The binder covered a surface of strands and loops on an Actinomycetes cupin type-2 domain-containing protein. This surface comprised a strand near the target's C terminus, available for backbone pairing, and an N-terminal region presenting a tryptophan, an asparagine and aspartates.

Target sequence: MKYTRSGGQTAPGPADWFTGAVQIDGIRNPDDQSAIGCAHVRFSPGARTAWHHHPKGQTLYVTDGIGLVATREGGVQEIRPGDVVYIEPGEVHWHGATPDRYMAHVAMQEADENGQVVTWLEHVTDEEYGG

Starting minibinder, 94 residues: RRRRYRLSDQRIRPVSHIGDDFFLYATGKIRDDRSREPRRFGVMYMIDERGKIRVVAVKGELSRSEIRDIRRQNRRELRRLWRELRREHRRRRR

In silico complex, binder last:
């Protein structure tokens, strides 16, 4: 059993992967025993990910605020606390907060056999964001 | 066939840590011998307490051979930064 007390592990999301202010609290790193990666991610109003995809898919569990999610084929969809979003392996998508409200979610994804969790693409433009 | 890749505009910086695992982000441009135009890349590394380097995230269209070569070329700097970060982390825990 490993216990980690809260605090001391918050990091800003890299600007290469996010627009706006994003804070990331790591929960679990993939290792030799388990491929599970998990983080609690908090988006300031207007903040969002770049377009990206996951080799093993991703599950989001919204914990607070009001968020947005979109795929290349779909429109922008609102997500609320308690909502679950499953993104298929290879499905290019983005997610973030609304323009006027923050959003937080847990993100859960698996590393593939090469240890990779995510491929980041271009930033989401203001036009794409505003839909 | 072994490809030769040239890297330019490289920068590696620490991003965060979780326990004794350190995350470092490398950015730059990559070009093979046959390409006229370099491509931007980003590679996120995780270095564990034993010093094992893993690529956990990438930015841009990178093949497995490109990722492997970027990691090979970054290895010396990654280990230098890891040792420095590890020493600072251990002092703070005393």

In the starting design, binder Val56, Val58 and Gly60, along and just beyond strand 5, formed backbone hydrogen bonds with target Val117, Val118 and Trp120. Binder Tyr25, Arg40, Met44, Ala57 and Lys59 gathered around target Asp16 and Trp17, while binder Asp21, Phe23 and Met46 met target Asn29.

All structures and binding outcomes came from prediction, not measurement. Each variant was made from, and compared with, the best design at that point, termed the parent.

## Variant 1: Thr27Trp

The predicted interaction with the target suffered in the Thr27Trp variant. On binder strand 3, both threonine and tryptophan only grazed target Asp16. The larger ring therefore gained no useful packing, although the contacts did not explain the decline. The parent was retained.

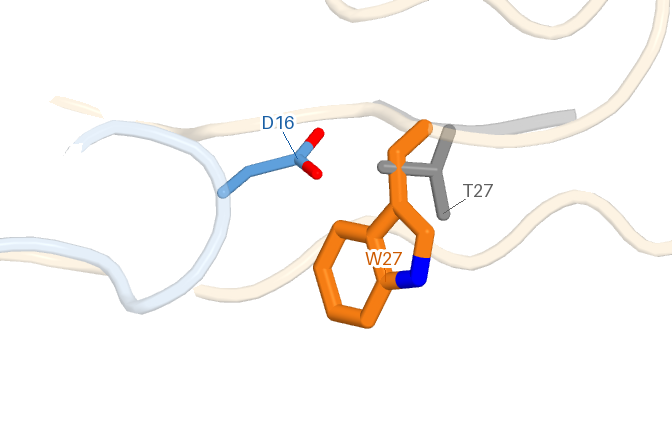
Thr27Trp near target Asp16, with the old side chain in gray, the new one in orange and the target residue in blue. Dashes in these pictures mark polar contacts in a single prediction; only those that persist from model to model count as bonds in the text.

## Variant 2: Ile18Ser, Phe23Tyr, Val56Ala

Together, Ile18Ser, Phe23Tyr and Val56Ala were predicted to render the binder far less potent at binding the target. In the parent, Ile18 rested against target Gly26, Phe23 lay against target Asn29, and Val56 paired with the backbone of target Val117. The variant could not be placed reliably and was discarded. Reduced hydrophobicity across the sheet was a plausible cause, but no mutation could be singled out.

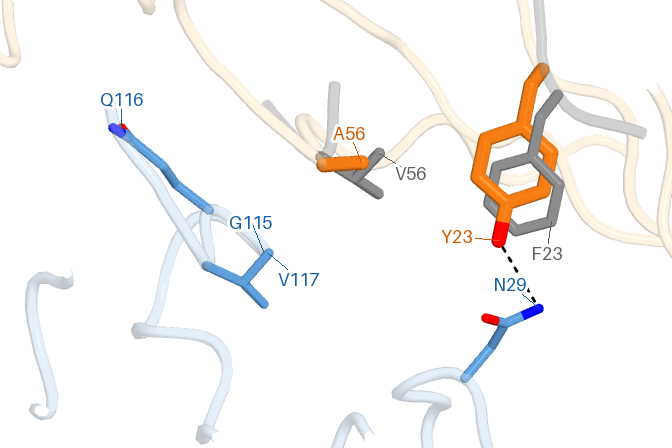
Val56Ala and Phe23Tyr with target Asn29, Gly115, Gln116 and Val117.

## Variant 3: Val56Ile, Lys59Asp

Val56Ile and Lys59Asp were introduced into strand 5, and the outcome was a steep decline in computed binding. Binder Lys59 had lain against target Asp16 and Trp120 and hydrogen-bonded to the target backbone at Asp16 and Leu121. A short, negative aspartate would probably lose those bonds and repel target Asp16. However, no dependable complex emerged, and Val56Ile may have contributed. Neither mutation was kept.

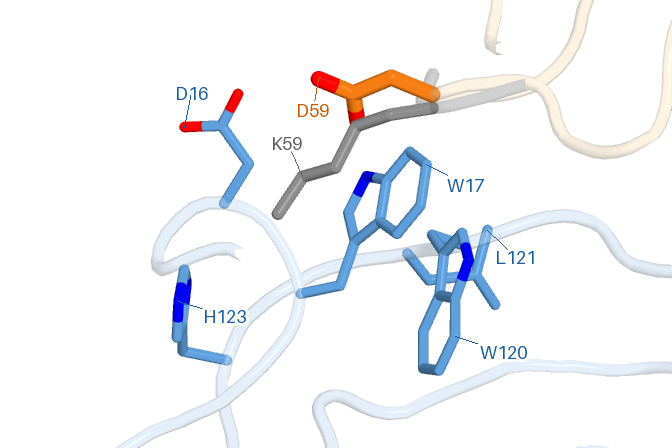
Lys59Asp with target Asp16, Trp17, Trp120 and Leu121.

## Variant 4: Ile18Asn, Gln73Arg

Next to the parent, the Ile18Asn/Gln73Arg variant was predicted to bind about equally well. Asn18, on binder strand 2, preserved the contact with target Gly26 and also reached target Asn29, while position 73 in the binder helix made no lasting contact in either form. The salt bridge from binder Arg40 to target Asp16 disappeared, possibly offsetting the added packing. The parent was unchanged.

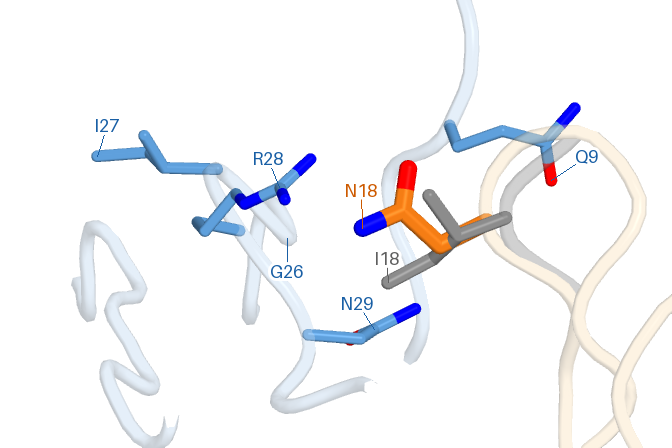
Ile18Asn with target Gln9 and Gly26 through Asn29.

## Variant 5: Arg54Gln, Val55Ile, Ile67Leu

For modelled binding, the combination of Arg54Gln, Val55Ile and Ile67Leu was roughly neutral. Glutamine removed the salt bridge between binder Arg54 and target Asp32, suggesting that this pair was dispensable here. The conservative mutations at binder positions 55 and 67 left only marginal contacts around target Gln116, as before. The variant was not carried forward.

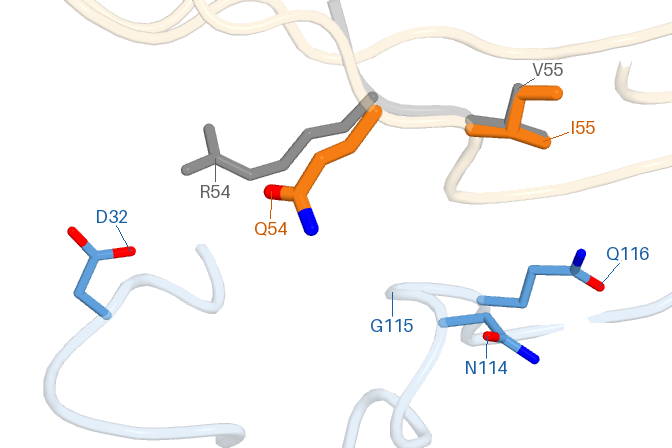
Val55Ile and Arg54Gln with target Asp32 and Asn114 through Gln116.

## Variant 6: Val15Leu

When Val15Leu was put into the binder, predicted affinity fell sharply. Valine, on strand 2, had only brushed target Ala11, whereas leucine pressed against target Pro14, and binder Arg40 lost its salt bridge to target Asp16. The longer side chain may have disturbed the fit against this target loop. The lost bridge alone was an unlikely explanation, since variant 4 had tolerated the same loss. Valine was retained.

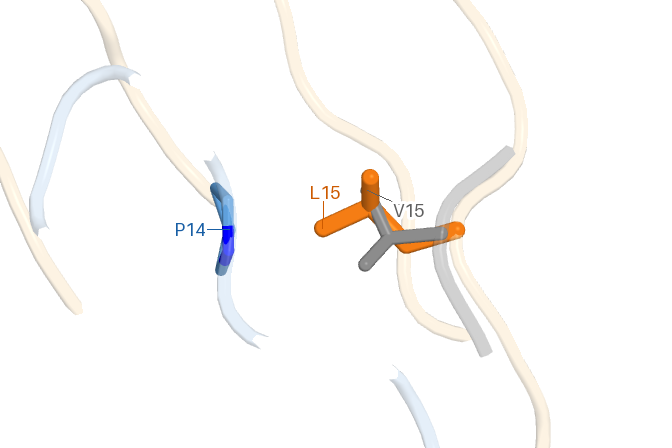
Val15Leu beside target Pro14.

## Variant 7: Arg54Glu, Lys59Arg, Gly60Ile

With Arg54Glu, Lys59Arg and Gly60Ile, the computed interaction suffered greatly. No trustworthy binding geometry was obtained, so any explanation rested on the parent's contacts. Glutamate could repel target Asp32, arginine might not fit the lysine's place by target Asp16 and Trp120, and isoleucine could hinder the backbone bond from binder Gly60 to target Trp120. These effects were not separated, and the variant was dropped.

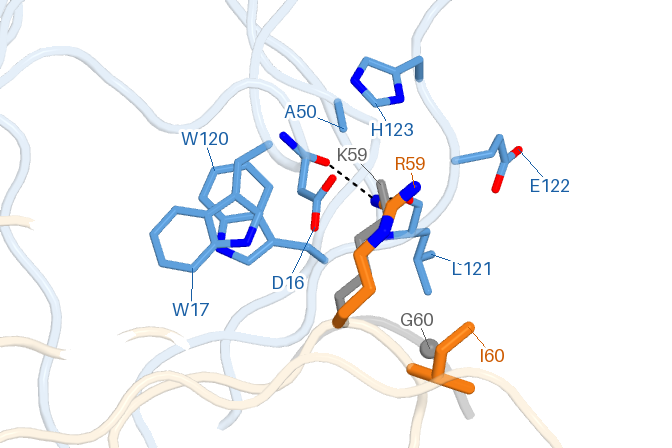
Lys59Arg and Gly60Ile with target Asp16, Trp17, Ala50 and Trp120 through His123.

## Variant 8: Ala57Ile

Ala57Ile alone rendered the design a far weaker binder in the prediction. The alanine methyl group had sat against target Trp17, between strand 5 residues that paired with the target backbone. The variant had no well-defined position on the target, probably because a bulky, branched side chain could not fit where the chains came so close. Alanine was kept.

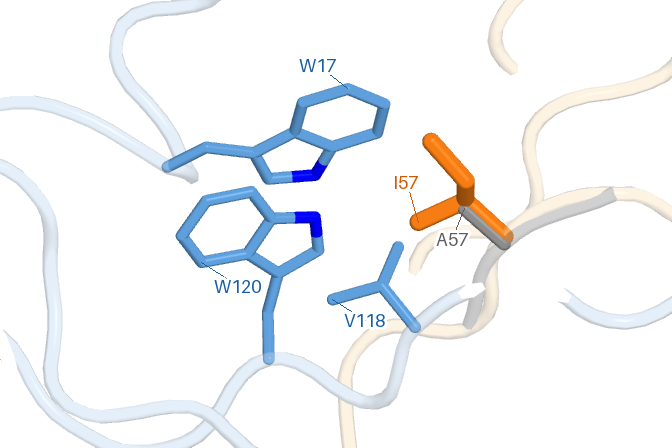
Ala57Ile, overlaid on the parent's pose, with target Trp17, Val118 and Trp120.

## Variant 9: Asp21Ser, Met44Trp

The binder received Asp21Ser and Met44Trp, and predicted binding declined. Serine lost the aspartate's hydrogen bond to target Asn29. On strand 4, tryptophan kept the methionine's contact with target Trp17 and added one with Asp16, but binder Tyr25 lost its hydrogen bonds to both, perhaps through crowding. New polar contacts from binder Val55, Lys59 and Glu61 to target Gln116, Asp16 and His53, respectively, evidently did not compensate. The parent stood.

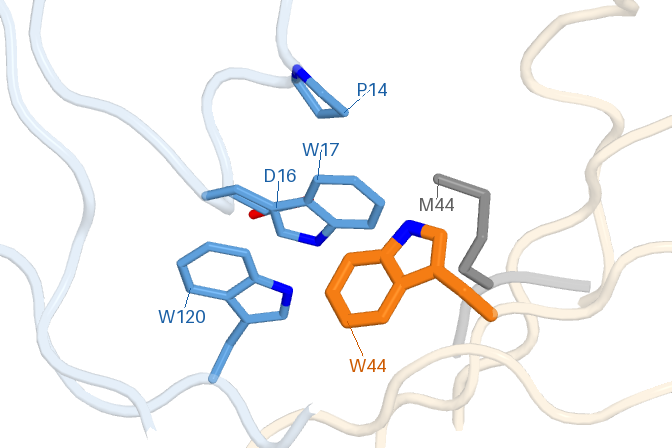
Met44Trp with target Pro14, Asp16, Trp17 and Trp120.

## Variant 10: Ile18Gln, Tyr25Phe

Compared with the parent, the Ile18Gln/Tyr25Phe variant was expected to bind far worse. Phenylalanine still lay against target Asp16 and Trp17 but lacked the hydroxyl needed to hydrogen-bond to them, and glutamine only skimmed the area around target Gly26. Binder Phe23, Arg40 and Ala57 lost contacts while Arg13 and Val15 gained them, suggesting a shifted interface. The missing hydroxyl was a likely contributor, though it was not tested alone. Both mutations were set aside.

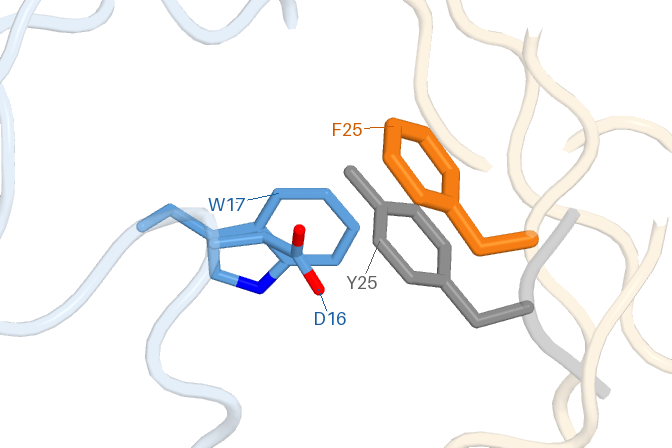
Tyr25Phe with target Asp16 and Trp17.

## Variant 11: Ile18Leu

For predicted binding, Ile18Leu was beneficial. Isoleucine had packed only against target Gly26, whereas leucine also reached target Gln9, Ile27, Arg28 and Asn29. Because these side chains are isomers, the gain probably reflected shape: leucine branches farther from the backbone and appeared to spread better over this patch. The variant became the parent.

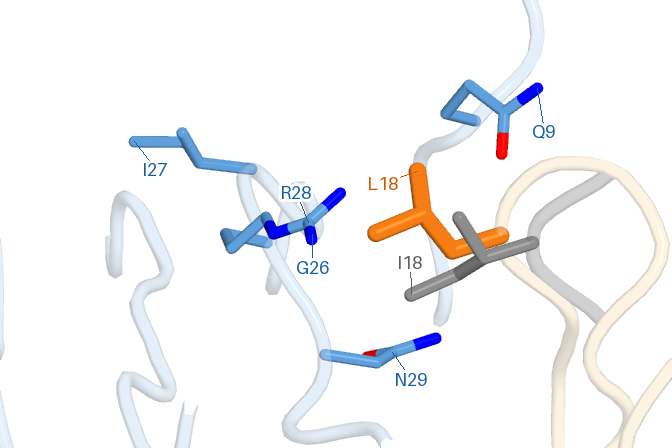
Ile18Leu with target Gln9 and Gly26 through Asn29.

## Variant 12: Gly19Asp, Arg64Gln

When Gly19Asp and Arg64Gln were added, computed affinity rose. In a binder loop, Asp19 hydrogen-bonded to target Thr4 and Gln9, where glycine had only grazed Gln9. In the helix, Gln64 exchanged the arginine's faint contact with target Asn114 for a hydrogen bond to target Gln116. Either or both of these polar additions could have accounted for the gain, and both were carried forward.

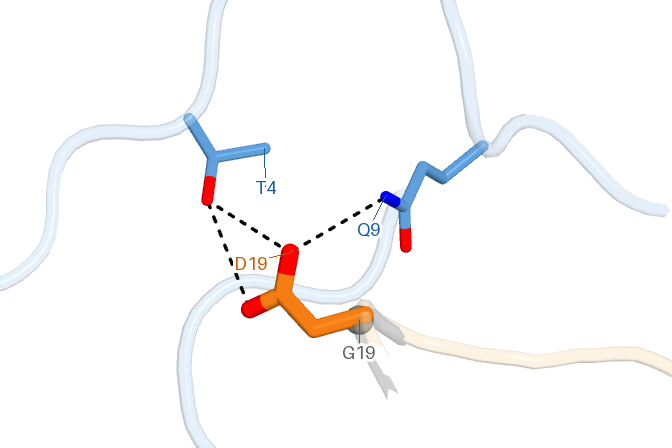
Gly19Asp with target Thr4 and Gln9.

## Variant 13: Arg13Glu, Val55Ala, Val58Thr

The modelled interaction benefited from Arg13Glu, Val55Ala and Val58Thr together. Binder Thr58 kept the backbone bonds to target Val118 and Trp120 and traded packing on target Thr119 for a hydrogen bond to target Gln116. Threonine suits a strand much as valine does, while also offering a hydroxyl. Binder Glu13 lost a faint contact with target Pro14, and binder Ala55 remained peripheral.

Nearby, binder Val56 gained a backbone bond to target Val118 and binder Gln64 settled against target Asn114. Closer strand pairing was thus a plausible explanation, although no single mutation could be credited. This variant became the parent.

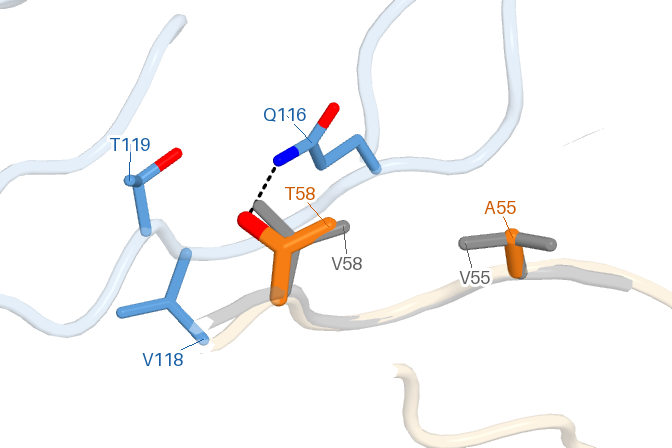
Val58Thr and Val55Ala with target Gln116, Val118 and Thr119.

## Variant 14: Leu18Ile, Ile67Val

Leu18Ile and Ile67Val were predicted to make the binder less potent. Packing at binder position 18 shrank back to target Gly26, and neighbouring Asp19 lost its hydrogen bond to target Thr4. Valine in the helix gave up only a marginal contact with target Gln116. In light of variant 11, the reversion to isoleucine was the likelier cause. The parent was retained.

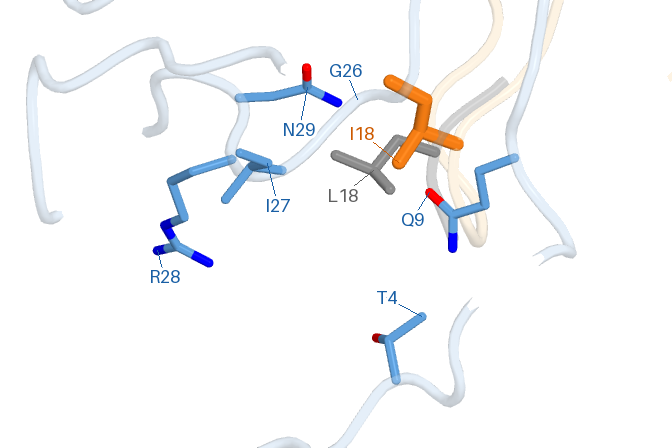
Leu18Ile with target Thr4, Gln9 and Gly26 through Asn29.

## Variant 15: Leu18Ile, Val56Gln, Ala57Val

Leu18Ile, Val56Gln and Ala57Val were made together, and the result was a large decline in predicted binding. No reliable complex was found. Besides giving up the broad leucine contact, the variant altered a residue paired with target Val117 and Val118 and placed a branched side chain where alanine had met target Trp17. The last change echoed variant 8, but its share was uncertain. None was adopted.

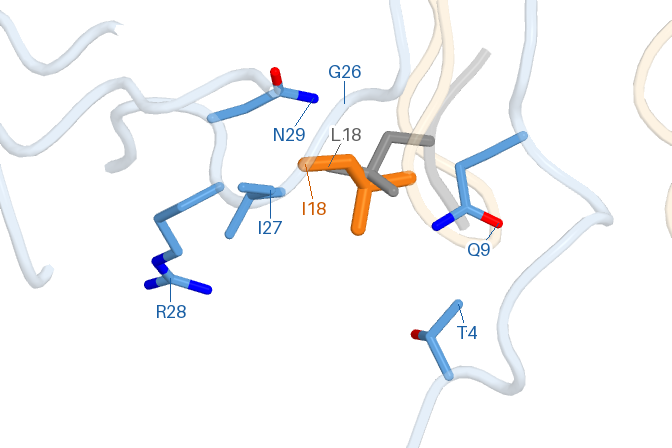
Leu18Ile beside target Thr4, Gln9, Gly26, Ile27, Arg28 and Asn29.

## Variant 16: Asp19Val

Relative to the parent, the Asp19Val variant was computed to bind about as well. Valine replaced the hydrogen bonds to target Thr4 and Gln9 with packing against target Gly26, Ile27 and Asn29. Binder Leu18 lost its packing on target Ile27 through Asn29, but reached target Ala11 and formed a backbone hydrogen bond to target Asn29. Gains and losses appeared to balance, and aspartate was kept.

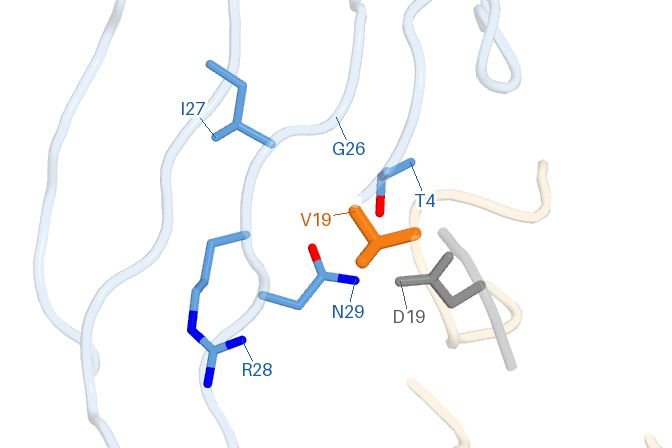
Asp19Val with target Thr4 and Gly26 through Asn29.

## Final design and target preferences

The best design overall was variant 13, which carried Arg13Glu, Ile18Leu, Gly19Asp, Val55Ala, Val58Thr and Arg64Gln. Its interface was modelled with confidence, and it was predicted to bind far better than the starting design.

Final sequence: RRRRYRLSDQRIEPVSHLDDDFFLYATGKIRDDRSREPRRFGVMYMIDERGKIRAVATKGELSQSEIRDIRRQNRRELRRLWRELRREHRRRRR

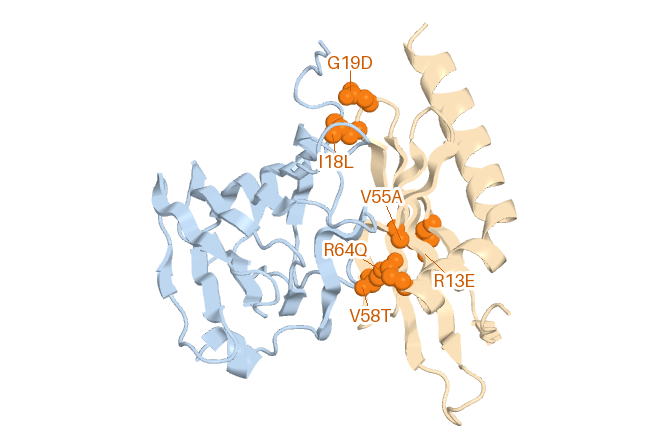
The final complex, with the target in pale blue, the binder in pale orange and side chains that differ from the start as orange spheres.

The predictions favored a binder whose residues 56, 58 and 60 paired with the backbone of target Val117, Val118 and Trp120. Around target Asp16 and Trp17, they favored a small side chain at binder position 57 and, on the evidence of combined mutations only, retention of Tyr25, Met44, Lys59 and Gly60.

Beyond this core, the preferred binder had leucine at position 18 to cover target Gly26 through Asn29, and polar Thr58 and Gln64 to hydrogen-bond to target Gln116, although neither of those was tested alone. Binder position 19 accepted aspartate or valine, and the Arg54 salt bridge appeared optional. The predictions argued against added bulk at binder positions 15, 27 and 57, near the target's Pro14 to Trp17 loop, and more tentatively against acidic side chains facing target Asp16 or Asp32.